Client: What surface of the target does this binder cover?

Consultant: It covers a largely helical, arginine-rich face of a BON domain-containing protein from Rhodobacterales, along with neighboring loops and part of a strand.

Client: Here is the target sequence: MPRNVWHRLREAEAVTVTRRLPVQFDLEARTEVATTGPVSLTRVAHQVRQDMWRGLQGVRGFSPAVRVELRTGGVCIIAGGRIDGAAPTEATLHRLQRLLESRAHQGRWLRHAALDPSARERGCACT

And here is the starting minibinder, 73 residues long: SSREQKEFNRKFDRKSERAYRKFDREMNRKFGPGWTSNRLTPAQDEAELEFMRKYNRDFDRYQRDFKRKFGIQ

Folding the sequences together gives this model.
Amino acid sequence: MPRNVWHRLREAEAVTVTRRLPVQFDLEARTEVATTGPVSLTRVAHQVRQDMWRGLQGVRGFSPAVRVELRTGGVCIIAGGRIDGAAPTEATLHRLQRLLESRAHQGRWLRHAALDPSARERGCACT
Amino acid sequence: SSREQKEFNRKFDRKSERAYRKFDREMNRKFGPGWTSNRLTPAQDEAELEFMRKYNRDFDRYQRDFKRKFGIQ
Repeated sequence: MPRNVWHRLREAEAVTVTRRLPVQFDLEARTEVATTGPVSLTRVAHQVRQDMWRGLQGVRGFSPAVRVELRTGGVCIIAGGRIDGAAPTEATLHRLQRLLESRAHQGRWLRHAALDPSARERGCACT
Repeated sequence: SSREQKEFNRKFDRKSERAYRKFDREMNRKFGPGWTSNRLTPAQDEAELEFMRKYNRDFDRYQRDFKRKFGIQ
């Protein structure tokens, strides 16, 4: 079994990307982000996971998960994951919340996830 | 330093962006423009899963290289 298997769980209007099953959010933060056109929920999840790893290095026992739900006019991003052992610190949660609320990060996530090549170019200019 | 870490991350981000653009061109060629990841056919879904596996391998290598270069475990 590959050591670095990630699980993608696809639903009609949501995708969850998780390191471990079952999906568990011992650490959890969420944000809603407006979109201007269709986006890949899987790619949003990949981008958030990437930036979460970069921002949360050193959290012991952490198994990341990201769920992205389609909303009217946008998406809801739920990020965090499972923590074995001690509960996450308030500082860790605050750091994750700031990441999810960063307009610069949100713009990059949506640009990378845009499904219309013209929209990706326009989204880069608009975000 | 933080500046060096950010530059290392930007190099991976450029590589990743090129990989996404290549995947989009392949999907457009194979399935036509206008495909969407929210309501993929089985063939489109399998193509996205295959891309995800490649992305995860590249990201794992990037993580290992980052840790080795900057000493973060």

How should I read each round?

Consultant: The binder has two helices joined by a loop. Each round mutates the parent sequence, meaning the best design so far, and is compared with it. All structures and outcomes are computed, with no experiment to confirm them.

Client: What does N56Y/R64Q do?

Consultant: The pair is predicted to be neutral and is not kept. In helix 2, N56 rests on target W6 and hydrogen-bonds to target R49. Tyrosine lies against both and hydrogen-bonds to target H46 instead, perhaps an even trade. Binder position 64 gives up only a glancing contact with target N4.

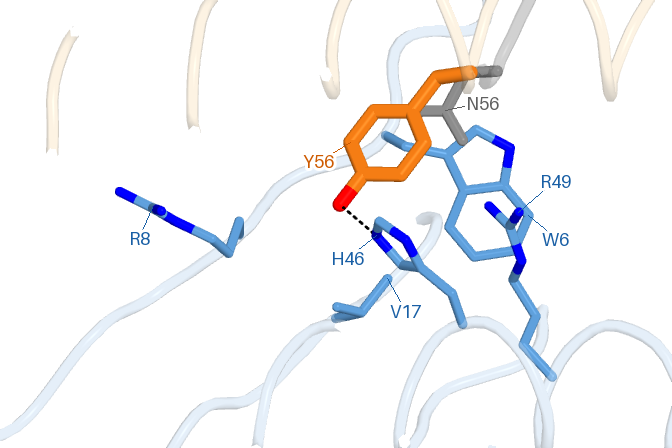
N56Y near target W6, H46 and R49, with the old side chain gray, the new one orange and target residues blue. Each close-up shows one of several predicted models, with close polar atoms joined by dashes; the text counts only contacts that most of the models share.

Client: How about D24T/E48R?

Consultant: It is strongly disfavored by the calculation. In the parent sequence, D24 in helix 1 forms salt bridges with target R43 and R120, and E48 in helix 2 with target R8 and R10. The variant cannot be placed reliably. Removing two acids and adding a positive charge probably suits these arginines poorly, but the two effects cannot be separated.

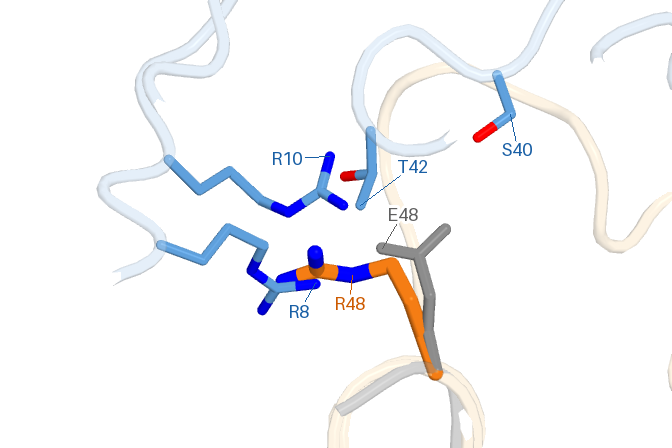
E48R laid onto the parent's pose, with target R8, R10, S40 and T42.

Client: And E48I/Y62I?

Consultant: That comes out far behind in the prediction, with no dependable binding arrangement. Isoleucine can supply neither E48's salt bridges nor its hydrogen bond to target T42. Further along helix 2, it replaces a ring that lies on target W53 and hydrogen-bonds to target R54. Either loss could matter.

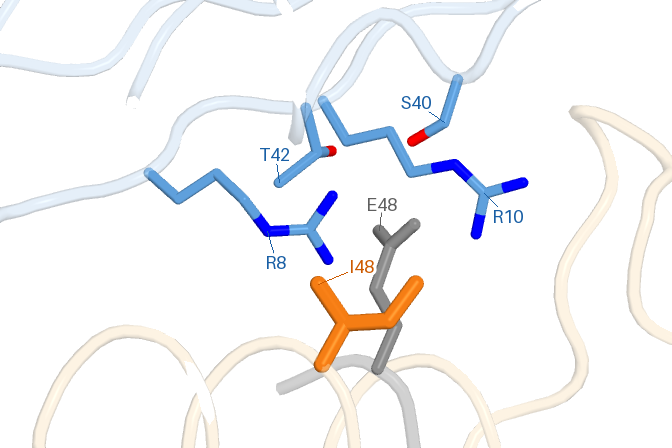
E48I with target R8, R10, S40 and T42.

Client: What happens with R21Q/N56I?

Consultant: It is predicted to be strongly deleterious. R21Q, in helix 1, removes a positive charge near target R120, which looks harmless. I56 touches target W6 and H46 but leaves R49, while binder E48 shifts from target T42 to S40. Those lost contacts may be responsible, although neither mutation is isolated.

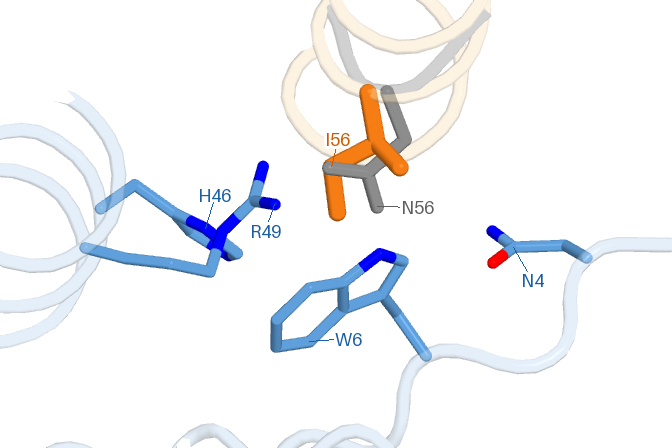
N56I with target N4, W6, H46 and R49.

Client: What about F66P?

Consultant: This variant is predicted to bind much more weakly, and its placement is uncertain. F66 normally sits against target W53. Proline removes that aromatic surface and lacks the backbone hydrogen-bond donor a helix needs, so it may also distort helix 2.

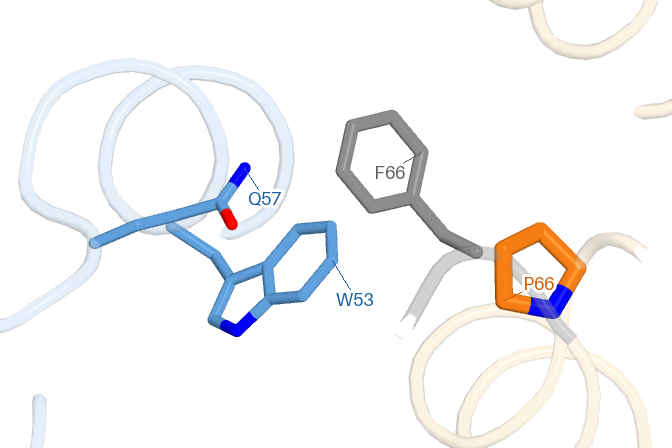
F66P laid onto the parent's pose, beside target W53 and Q57.

Client: How does M52F fare?

Consultant: It comes out ahead in the prediction and becomes the parent sequence. This helix 2 methionine touches target W6, R8 and H46, whereas phenylalanine settles against T42, R43 and H46. A rigid ring may fit that patch better. Around target Q50, binder Y55 gains packing while F12 and D13 lose their contacts.

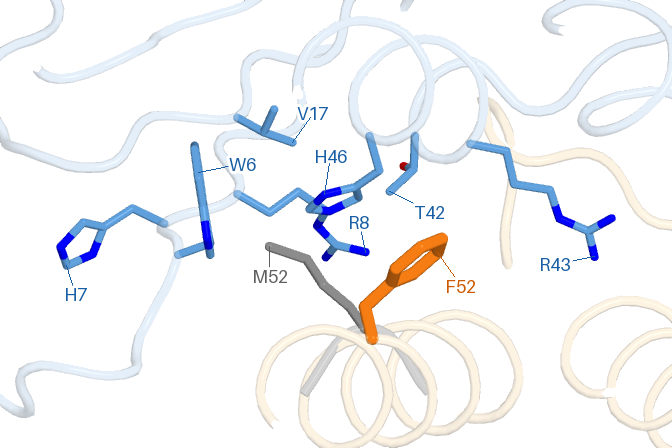
M52F among target W6, R8, T42, R43 and H46.

Client: What does T36Y do on that background?

Consultant: The prediction is essentially unchanged, so T36 stays. Either loop residue leans on target L115, suggesting that the larger ring adds little.

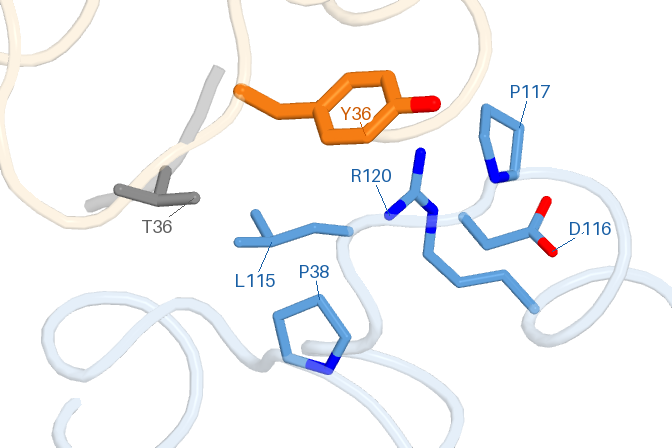
T36Y near target L115, D116 and P117.

Client: And N56D?

Consultant: It is predicted to be neutral, leaving the parent sequence as it is. Aspartate stays against target W6, forms a salt bridge with R49 and adds a hydrogen bond to H46. The charges are complementary, so the contacts alone do not explain the absence of a gain.

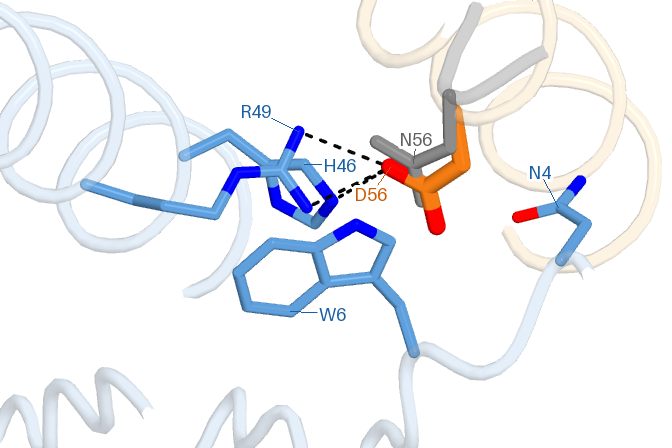
N56D with target N4, W6, H46 and R49.

Client: What about Q73L?

Consultant: The calculation has no real preference, and Q73 remains. The binder's terminal glutamine only grazes target G58, and leucine finds no lasting partner, so little seems to be at stake.

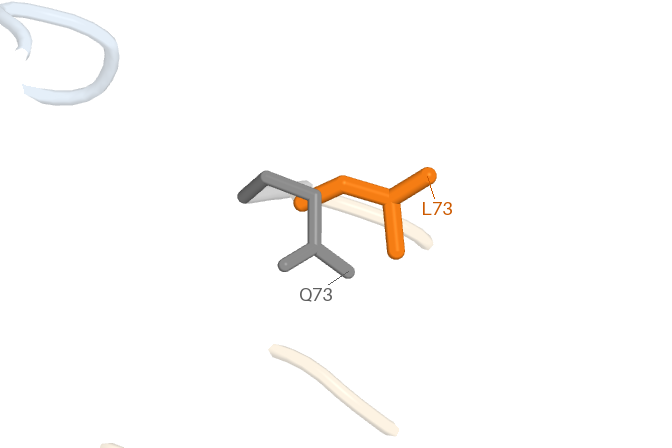
Q73L, with no target residue near enough to draw.

Client: How does S37P/N56D compare?

Consultant: It is favored by the calculation, and both mutations enter the parent sequence. In the loop, S37 hydrogen-bonds to the backbone of target V39 and L41. Proline gives up those bonds, keeps touching target S40 and reaches L115, while binder D56 pairs with target R49. Since N56D alone is neutral, proline probably makes the difference, perhaps by stiffening the loop, though it may need D56 alongside.

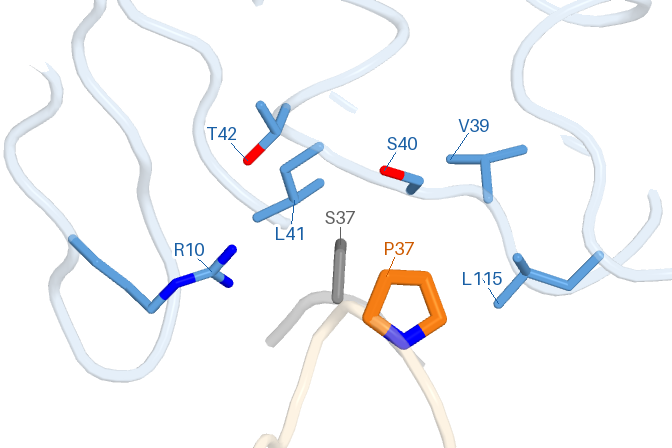
S37P with target V39, S40, L41 and L115.

Client: What does N38D do?

Consultant: It is predicted to be deleterious and is dropped. This loop asparagine hydrogen-bonds to the backbone of target V39 and L41, whereas aspartate holds no stable contact. An amide can donate hydrogen bonds to backbone carbonyls and a carboxylate cannot, which may explain why an acid loses here despite the positively charged target surface.

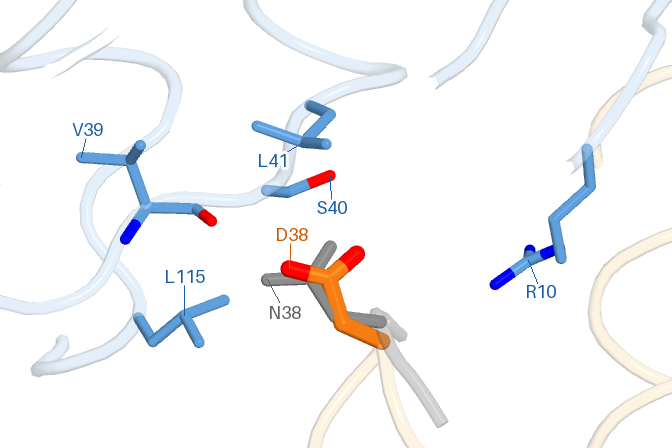
N38D near target V39, S40 and L41.

Client: And P37I?

Consultant: Weaker binding is predicted, so proline stays. Isoleucine leaves target S40 and only brushes L115, and the neighboring binder N38 loses its hydrogen bond to target L41. That fits the idea that proline shapes the loop in a way a hydrophobic side chain alone does not.

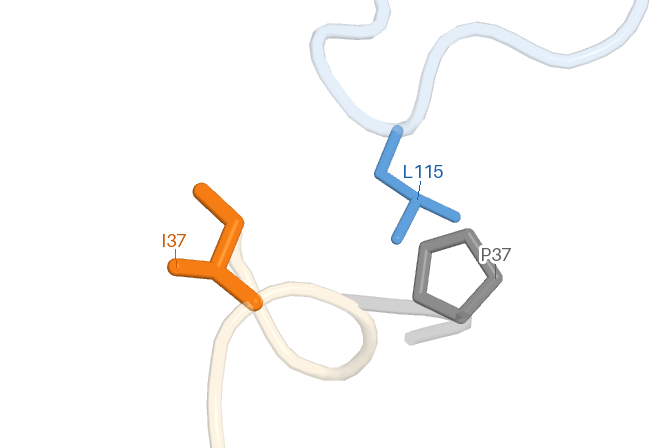
P37I beside target L115, with the old binder laid onto the new pose.

Client: What about F12L/P37M?

Consultant: The pair comes out behind in the prediction. In helix 1, leucine preserves F12's contact with target Q50, but M37 loses proline's hold on target S40 and L115. The previous round makes the loop mutation the likelier cause, without clearing F12L.

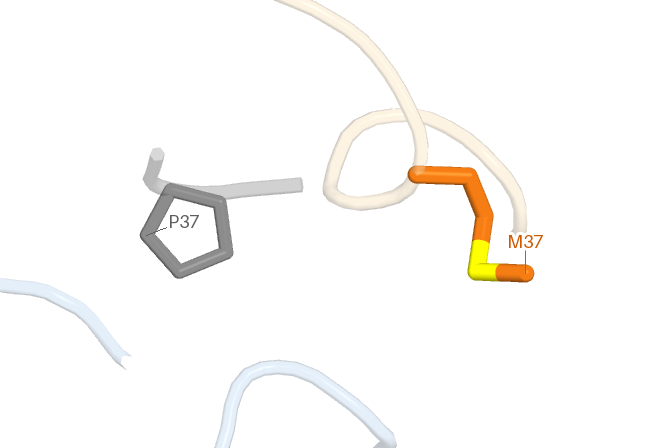
P37M with the old binder laid onto the new pose and no target residue near enough to draw.

Client: How does Q63F fare?

Consultant: The calculation strongly disfavors it. In helix 2, phenylalanine keeps glutamine's contact with target W53 and adds Q57. However, binder Y62, F66 and K67 all come away from W53, even as F59 gains it. The extra ring may disrupt a cluster worth more than its own new contact.

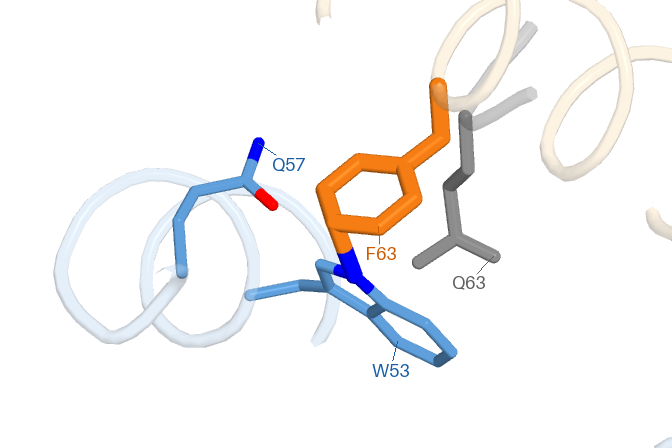
Q63F with target W53 and Q57.

Client: What happens with P33S/F52M?

Consultant: It comes out level in the prediction and is not adopted. Loop position 33 has no persistent target contact either way. Back at position 52, methionine shares phenylalanine's current contacts with target R8 and H46, and touches V17 in place of T42. The ring's earlier advantage may depend on the surrounding sequence, or P33S may offset its loss.

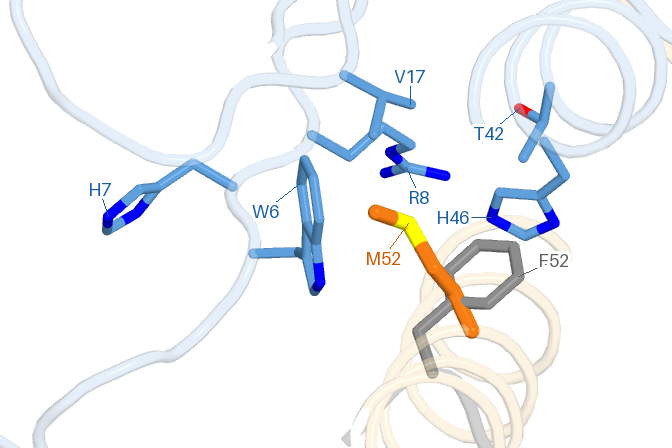
F52M among target R8, V17, T42 and H46.

Client: And E17L?

Consultant: It is predicted to be beneficial and joins the parent sequence. In helix 1, glutamate touches target H112, while leucine lies against both R111 and H112. Binder D13 also gains a salt bridge with target R108, though it loses its hydrogen bond to Q50. Leucine plausibly suits the nonpolar stretch of the arginine side chain, and the change at D13 may contribute.

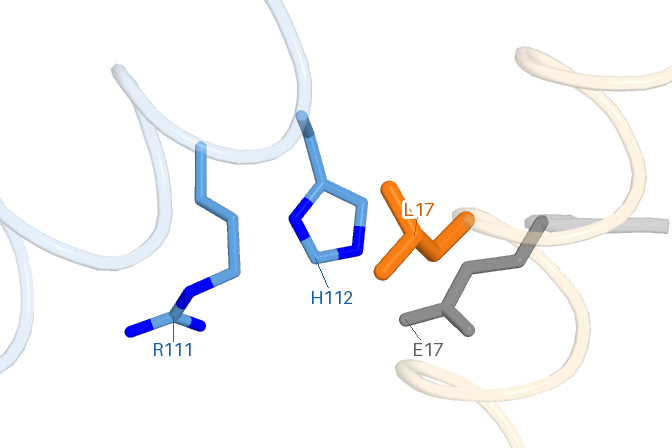
E17L with target R111 and H112.

Client: What does L40W do?

Consultant: It is disfavored by the calculation, so L40 stays. Tryptophan presses against target R10, which leucine hardly reaches, but binder W35, P37 and N38 lose contacts with target L115, V39 and L41, respectively. Its bulk seems to unseat the rest of the loop.

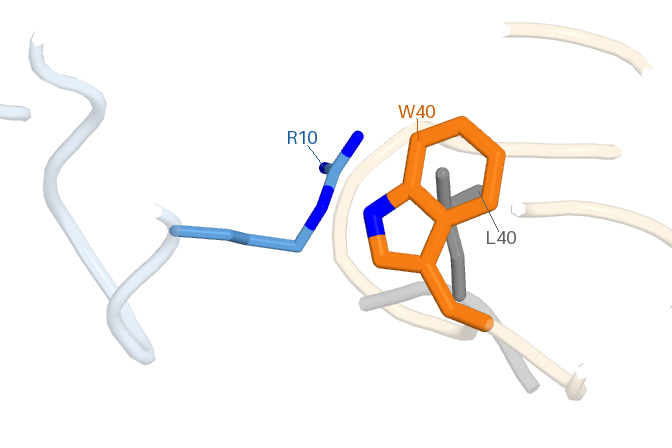
L40W beside target R10.

Client: Which design is best overall?

Consultant: The one carrying E17L/S37P/M52F/N56D, which comes out far ahead of the start and has a confidently predicted interface: SSREQKEFNRKFDRKSLRAYRKFDREMNRKFGPGWTPNRLTPAQDEAELEFFRKYDRDFDRYQRDFKRKFGIQ

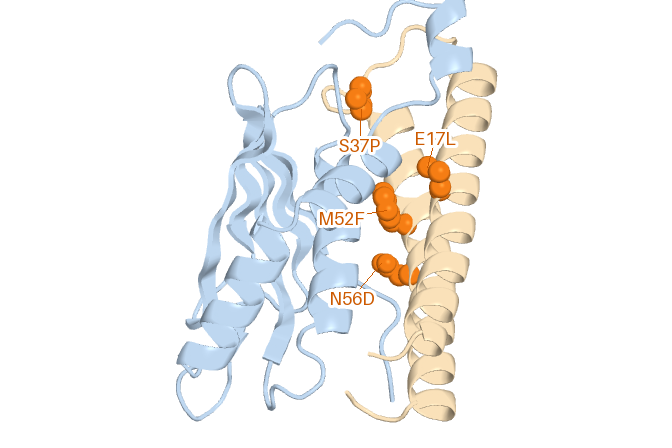
The final complex, with the target pale blue, the binder pale orange and side chains that differ from the start as orange spheres.

Client: So what does this target want from a binder?

Consultant: The predictions favor acids facing its arginines: binder D45 and E48 at target R8 and R10, D24 at target R43, and D13 at target R54 and R108. Binder position 56 tolerates asparagine, aspartate or tyrosine, all of which stay in touch with target R49.

They also favor close packing, with binder F59, Y62, Q63 and F66 around target W53, and leucine at 17 against target R111 and H112. Phenylalanine at 52 suits target H46, although methionine can match it in one background. In the binder's loop, they prefer proline at 37 and a hydrogen-bonding asparagine at 38.

They argue against proline within helix 2, a bulky ring at 40 or 63, and an acid at 38. Stripping the acids at 24 and 48 also looks unfavorable, though that evidence comes only from paired mutations.